Biochemist: The target is glutaredoxin 3 from Eubacterium, possibly just one domain of it, and the binder is a nanobody, numbered sequentially along its chain.

Target sequence: MQNRKITLYTWPHCPFCISAKRLLKARGLQYEDYNILGKSAEKEDLIAKTGQTTVPYIFFDDELIGGYSELAALDDSGKLAEIFGK

Starting nanobody: QVQLQESGGGLVQAGGSLRLSCATSTHLESLITVAWFRQAPGKEREFVAVLRIGVGITDYANSVKNRFTISRDNAKNTVYLQMNSLKPEDTAVYYCAAVERRRGAGIRPSEVNWGQGTQVTVSS

A model of the two together, with the target as the first chain:
Amino acid sequence: MQNRKITLYTWPHCPFCISAKRLLKARGLQYEDYNILGKSAEKEDLIAKTGQTTVPYIFFDDELIGGYSELAALDDSGKLAEIFGK
Amino acid sequence: QVQLQESGGGLVQAGGSLRLSCATSTHLESLITVAWFRQAPGKEREFVAVLRIGVGITDYANSVKNRFTISRDNAKNTVYLQMNSLKPEDTAVYYCAAVERRRGAGIRPSEVNWGQGTQVTVSS
Repeated sequence: MQNRKITLYTWPHCPFCISAKRLLKARGLQYEDYNILGKSAEKEDLIAKTGQTTVPYIFFDDELIGGYSELAALDDSGKLAEIFGK
Repeated sequence: QVQLQESGGGLVQAGGSLRLSCATSTHLESLITVAWFRQAPGKEREFVAVLRIGVGITDYANSVKNRFTISRDNAKNTVYLQMNSLKPEDTAVYYCAAVERRRGAGIRPSEVNWGQGTQVTVSS
């Protein structure tokens, strides 16, 4: 059982969104993906909550990790495997 | 729960300037974000500017870049929106929004808290 929930807010055709999902799948990590393309109210709420203006929005439980660059940095450093016991 | 009070709105001619203020009921360091949004009559509310507290990163909607500047005064618990080179299309009610930091490490957003808004009217 995965010890933390991964939630993504994405646009389906965004290259960084695609890369984030590919990375998670490659590491055997389950995630929920919420397509927010064209949903300006949802995007504005995320901006107000996080200060991040670009997709993807990546959360572990209720904690903002950031976008693809931040996820990739966790993976490159081995911290992603450490967090999820992989 | 943080309370927000906007001020500084009014009527201004195109090309003019206004400075909006968002006074917060708490120290700014207890917040994750302070942001400005606006809503013109008959339109959806739209993002204008955001300040990430802590790291100090700012970002802006493309329509206001290089004309608007978000800034802060920690001593006054106030965030500002300096609006220069105003255009009639900037006419809107401007809302301040803030999110309080939860306890613990990392960025864990709470609910968005909104002010009541301040009217900006830009005449041609």

Where does it sit?

Structural biologist: On the target's helix carrying E44, A48, K49 and T50, the following loop at G51 to T53, and a neighboring strand and turn from F59 to L64, which includes the acidic D62. All structures and binding effects here come from computation rather than experiment.

Biochemist: The first round mutates the nanobody with T33→S in CDR1 and P109→K in CDR3. T33 hydrogen-bonds to the backbone of target A48 and touches T50, while P109 rests on target K49 and F59. What happens?

Structural biologist: Predicted binding is improved, and both mutations carry forward. S33 keeps the hydrogen bond but leaves T50, and K109 forms a salt bridge with target D62. The charge pairing plausibly helps, though the two effects are not separated.

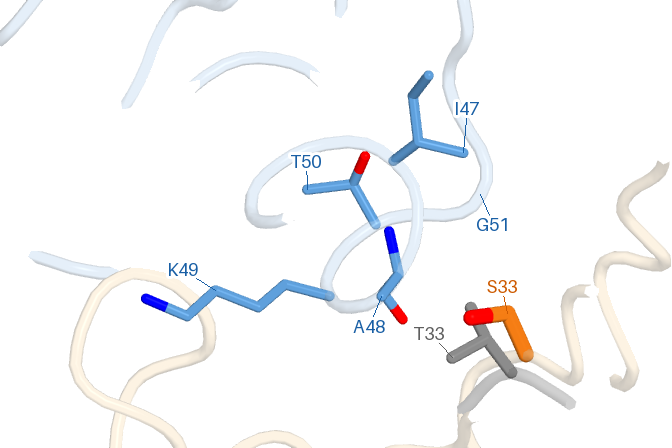
T33→S beside target A48 and T50, with the old side chain gray, the new one orange and target residues blue. Throughout, dashed lines are the polar contacts of just the one model drawn; only those that persist from model to model count as bonds in the text.

Biochemist: Next come R52→P in CDR2 and S110→H in CDR3. R52 lies against target G51, and S110 grazes target K49.

Structural biologist: The variant ranks far worse, with no reliable docked structure. Proline might distort CDR2, but either mutation could be responsible.

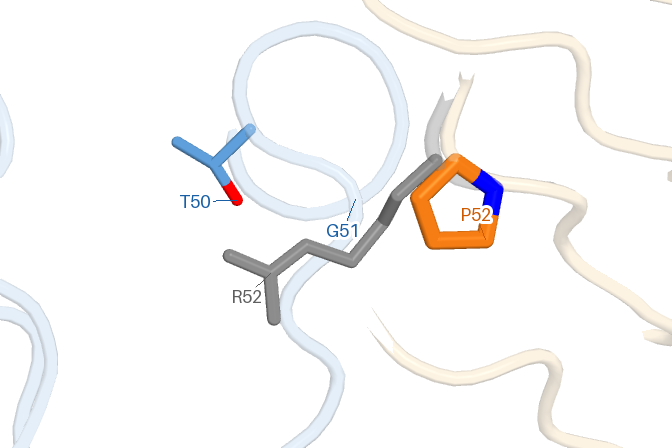
R52→P near target T50 and G51.

Biochemist: What about I32→N and S33→H in CDR1? I32 only brushes target K49 and T50, and S33 bonds to the A48 backbone.

Structural biologist: The pair outperforms in silico and joins the best design so far. N32 hydrogen-bonds to the backbone of target T50. H33 bonds to the backbones of A48 and G51 and lies against T50 and G51. Helix ends expose backbone carbonyls, which probably suits these hydrogen-bond donors.

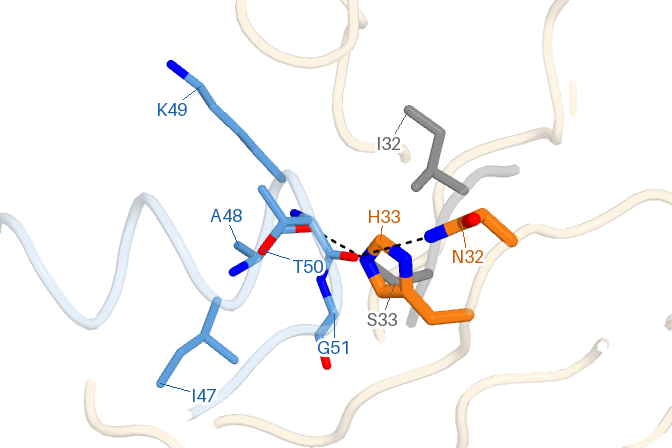
S33→H and I32→N beside target I47 through G51.

Biochemist: Now H33→N with R108→Y. H33 has those two backbone bonds. R108, in CDR3, touches target F59, bonds to the D61 and D62 backbones, and makes a salt bridge with D62.

Structural biologist: That underperforms in silico. N33 loses the bond to G51, and Y108 keeps only its packing against F59 and D62. Both positions give up polar contacts, a likely cause.

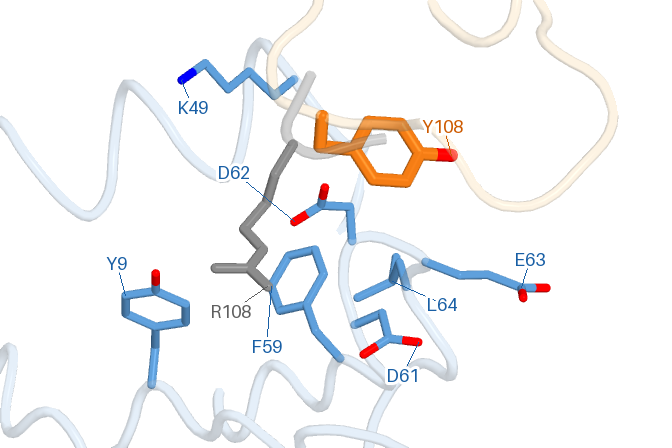
R108→Y near target F59, D61 and D62.

Biochemist: And I107→V with K109→R in CDR3? I107 touches target T50 and L64 and pairs backbones with D62; K109 has its D62 salt bridge.

Structural biologist: They are predicted to be neutral and are not adopted. V107 loses the packing but keeps the backbone bond, and R109 keeps the salt bridge. Those polar links may matter more than the exact side chains.

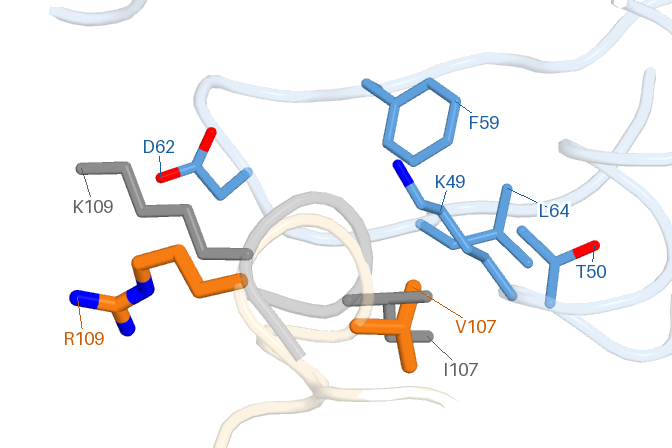
I107→V and K109→R near target T50, D62 and L64.

Biochemist: Suppose I107→V accompanies R52→F instead. I107 has the same contacts, and R52 sits on target G51.

Structural biologist: Predicted binding is sharply reduced. F52 still touches G51, but V107 loses the D62 bond, and nanobody N32 loses its bond to target T50. Since valine was tolerated in the previous round, suspicion falls on F52.

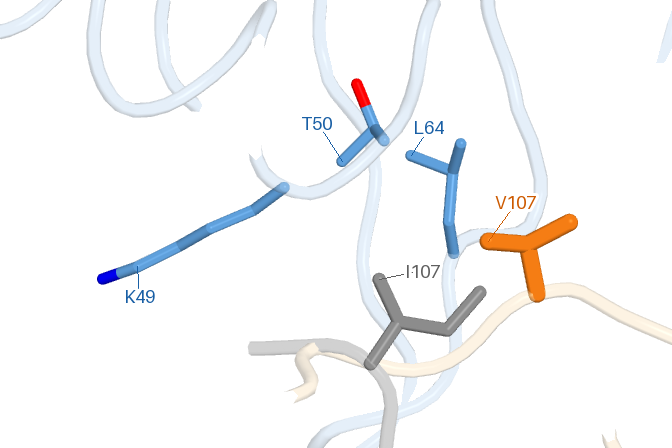
I107→V near target K49, T50 and L64, with the old binder laid onto the new pose.

Biochemist: How about R52→Y with K109→R, changing the residues that meet target G51 and D62?

Structural biologist: They are expected to hurt badly, and the model cannot place the nanobody with confidence. R109 appeared in a neutral pair, so position 52 is again the likelier cause.

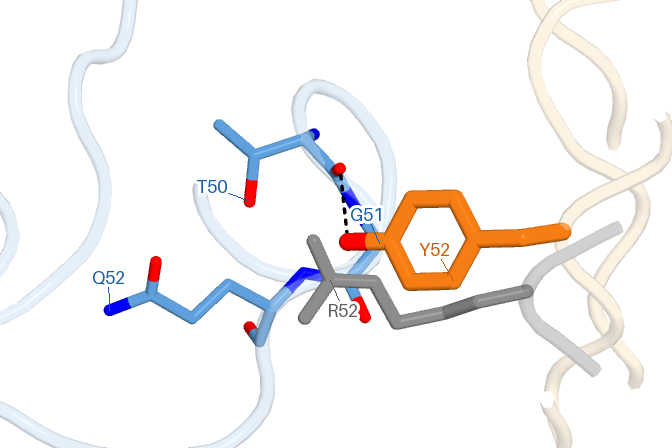
R52→Y near target T50, G51 and Q52.

Biochemist: Then I107→P and V112→M in CDR3. I107 contacts target T50, L64 and the D62 backbone, and V112 covers target A48 and K49.

Structural biologist: This ranks far worse. Both keep their packing partners, but P107 bonds to the L64 backbone instead of D62. Proline lacks a backbone NH and may rearrange the loop, though the contacts hardly explain so large a drop.

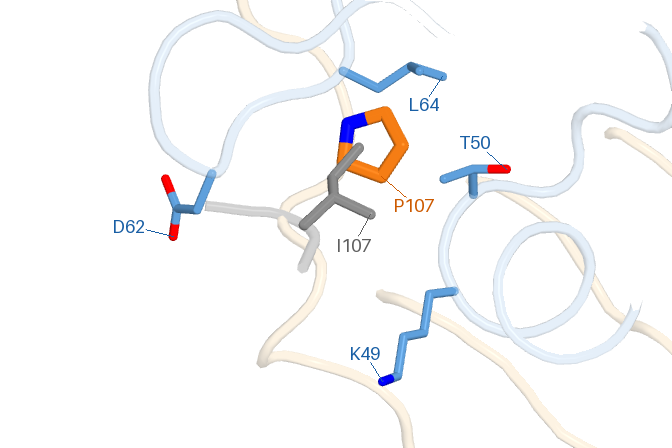
I107→P near target T50, D62 and L64.

Biochemist: What do R52→T and K109→G do, where the old residues lean on target G51 and pair with D62?

Structural biologist: They are predicted to be strongly deleterious. The nanobody shifts, neither new residue holds a stable contact, and its R108 also loses the D62 salt bridge. Removing two long, positive side chains probably unseats it.

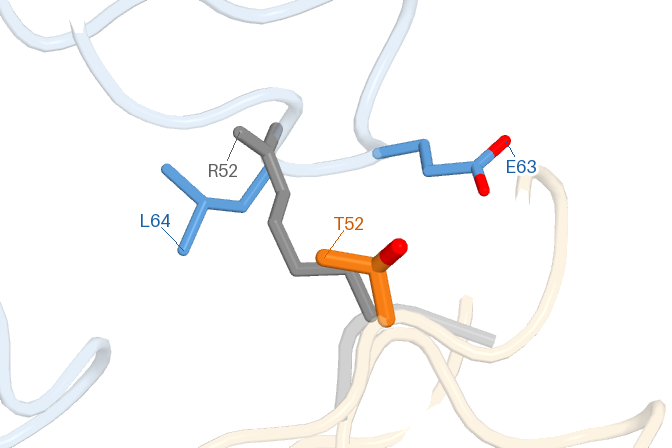
R52→T with target E63 and L64 drawn, and the old binder laid onto the new pose.

Biochemist: Consider H33→V and K109→V. H33 bonds to target A48 and G51, and K109 to D62.

Structural biologist: The design underperforms by a wide margin in silico. V33 merely touches G51, and nanobody N32 loses its bond too. V109 meets target K49, F59 and the D62 backbone, but has no charge. Nonpolar packing seems a poor substitute here.

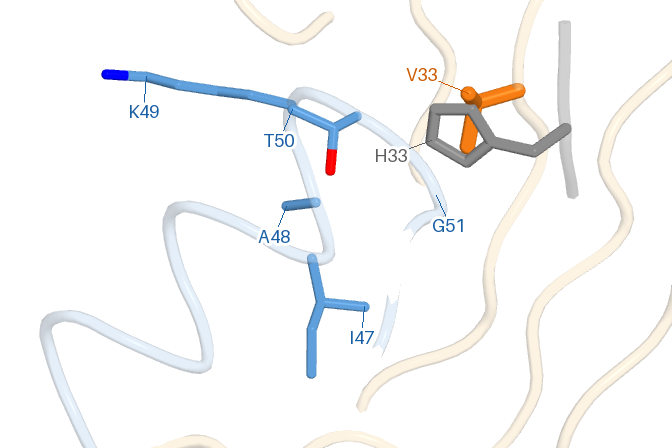
H33→V beside target A48, T50 and G51.

Biochemist: And R52→S with R108→W? R52 touches target G51, while R108 engages F59, D61 and D62.

Structural biologist: Predicted binding is greatly reduced. S52 scarcely reaches G51. W108 spreads over target L46, K49, F59 and D62 without a salt bridge or hydrogen bond, so its broader packing apparently cannot make up for what the two arginines supplied.

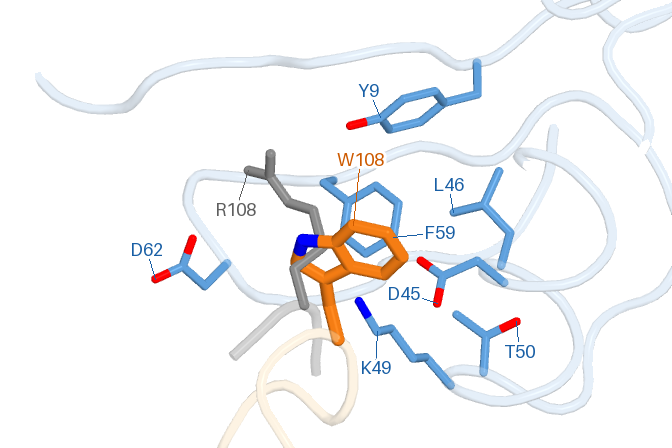
R108→W near target L46, K49, F59 and D62.

Biochemist: This round has H33→V and R108→S, at the residues bonded to target A48 and G51 and to D61 and D62.

Structural biologist: It ranks far worse. V33 fits against A48, T50 and G51 without hydrogen bonds, and S108 bonds to D62 without a salt bridge. Nanobody N32 again lets go of T50, hinting that it relies on its neighbor.

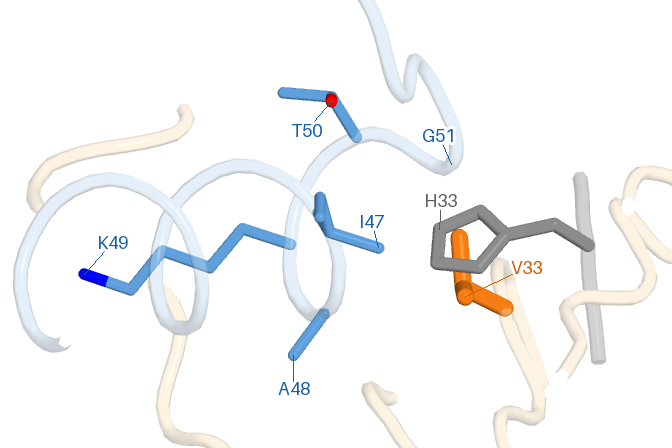
H33→V beside target I47 through G51.

Biochemist: What of H33→F with G106→K? H33 holds the end of the target helix, and G106 in CDR3 skims target D62 and E63.

Structural biologist: The pair is expected to hurt considerably, and no trustworthy complex emerges. Phenylalanine lacks histidine's hydrogen-bonding nitrogens, and the loop may need glycine's flexibility, but both explanations are guesses.

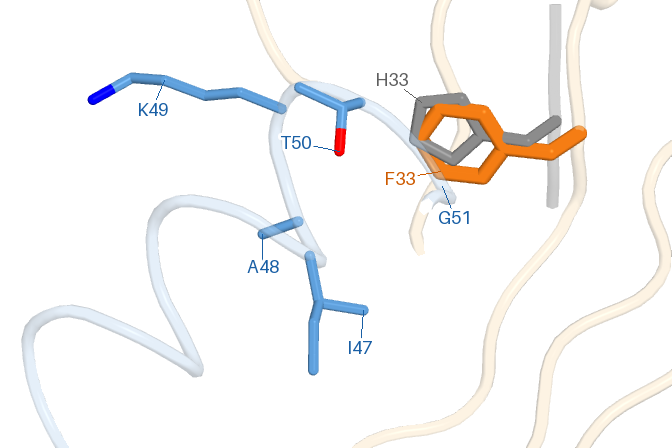
H33→F near target A48, T50 and G51.

Biochemist: Next are D59→Y in CDR2 and R108→N. Nanobody D59 hydrogen-bonds to target T53, and R108 grips target D61 and D62.

Structural biologist: In silico, this underperforms heavily. Y59 touches T53 without the bond, N108 barely reaches D62, and nanobody V50 and R52 come off target G51. Both sides of the interface appear to loosen.

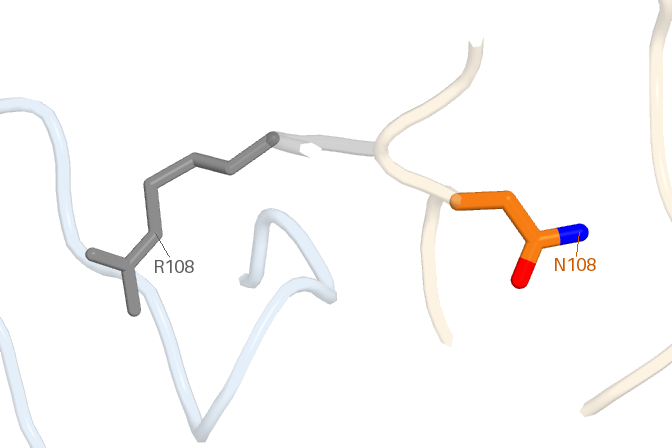
R108→N, with the old binder laid onto the new pose and no target residue close enough to draw.

Biochemist: And D59→Y with I107→V? D59 bonds to target T53, and I107 meets T50, L64 and D62.

Structural biologist: That is also predicted to be strongly deleterious. V107 leaves L64 but keeps its D62 bond, as in the neutral round. Y59 again lacks the T53 bond and nanobody V50 leaves G51, making tyrosine the likelier problem.

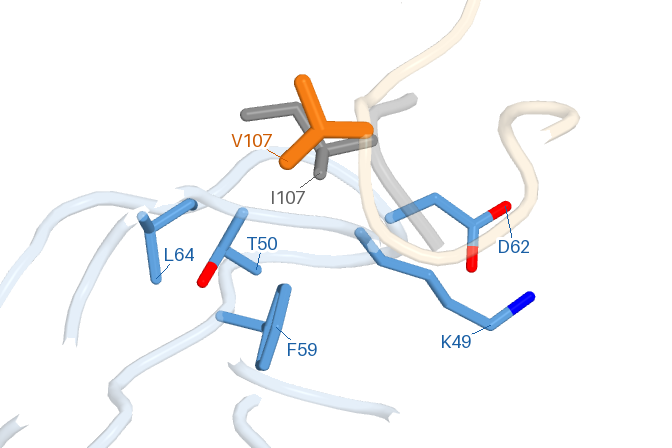
I107→V near target T50, D62 and L64.

Biochemist: Take H33→R with R108→Y, replacing the partners of target A48 and G51 and of D61 and D62.

Structural biologist: The variant ranks far worse, and its placement is uncertain. Y108 cost less alongside N33, suggesting that arginine fits position 33 poorly even though it can donate hydrogen bonds.

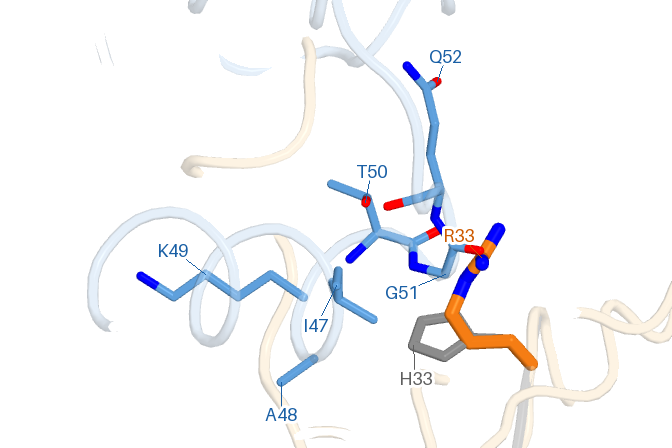
H33→R near target A48 through Q52, with the variant laid onto the earlier design's pose.

Biochemist: What about I53→L in CDR2 and G104→M in CDR3? Neither old residue touches the target consistently.

Structural biologist: They are predicted to be beneficial and enter the best design so far. L53 still has no stable contact, and M104 only grazes target K49, T50 and D62 through L64. Nanobody R108 gains a backbone bond to target K49, and the nanobody's E44 bonds to target S40. The loops may settle differently, but the contacts give no clear explanation.

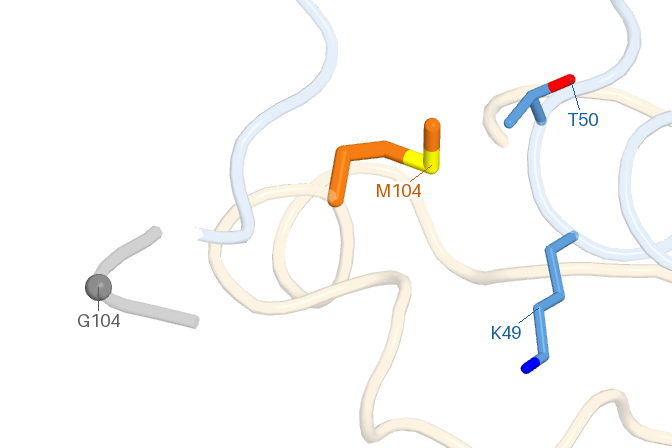
G104→M near target K49 and T50, with the old binder laid onto the new pose.

Biochemist: From there, A105→G and R108→Y in CDR3? A105 brushes target D62. R108 now bonds to target T7, K49 and D61, touches F59 and keeps its D62 salt bridge.

Structural biologist: Predicted binding is reduced. G105 makes no lasting contact. Y108 lies against L46, K49 and F59 and pairs backbones with D62, but arginine's polar network is gone, which probably accounts for the decline.

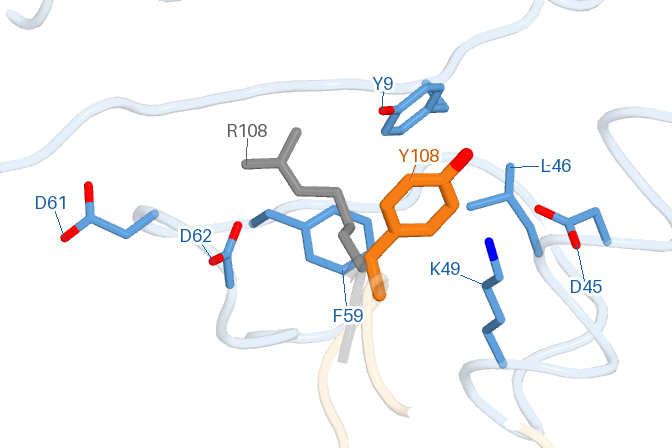
R108→Y near target L46, K49, F59 and D62.

Biochemist: And V50→Q in CDR2 with V99→F in CDR3? These valines rest on target G51 and K49, respectively.

Structural biologist: The combination ranks far worse, with no dependable binding mode. Larger side chains may crowd these spots, although neither is tested alone.

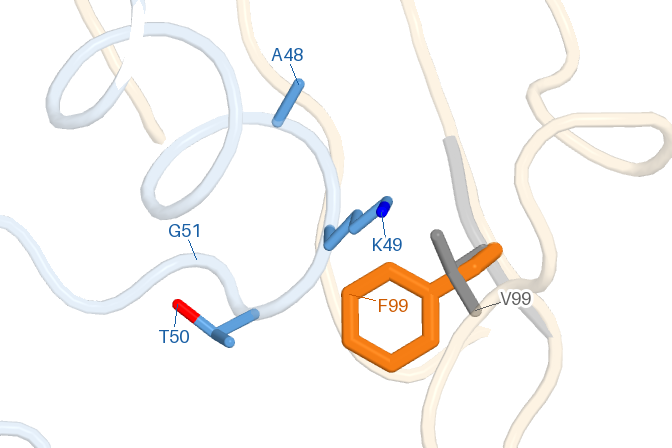
V99→F near target A48 through G51, with the variant laid onto the earlier design's pose.

Biochemist: Which design comes out best overall?

Structural biologist: The one carrying I32→N, T33→H, I53→L, G104→M and P109→K. It ranks far better than the start, with a confidently predicted interface.

Final nanobody: QVQLQESGGGLVQAGGSLRLSCATSTHLESLNHVAWFRQAPGKEREFVAVLRLGVGITDYANSVKNRFTISRDNAKNTVYLQMNSLKPEDTAVYYCAAVERRRMAGIRKSEVNWGQGTQVTVSS

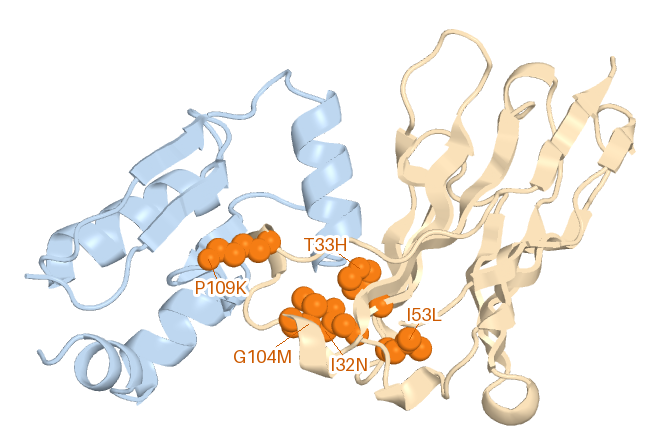
The final complex, with the target pale blue, the binder pale orange and side chains that differ from the start as orange spheres.

Biochemist: So what does this target want from a binder?

Structural biologist: The predictions favor two polar anchors. At the helix end, nanobody N32 and H33 hydrogen-bond to the backbones of target T50, A48 and G51. At the acidic turn, nanobody R108 and a positive residue at 109, lysine or apparently arginine, pair with target D62, supported by the backbone of position 107.

Around them, the favored design keeps R52 and V50 against target G51, D59 bonded to target T53, and compact valines at 99 and 112 against target K49. Framework F37, F47 and W114 cover the helix. L53 and M104 are favored as a pair, for unclear reasons.

The predictions argue against replacing R52, H33 or R108, against tyrosine at nanobody position 59, and against trading hydrogen bonds or salt bridges for hydrophobic bulk. Every round changes two residues, so these individual preferences remain inferences.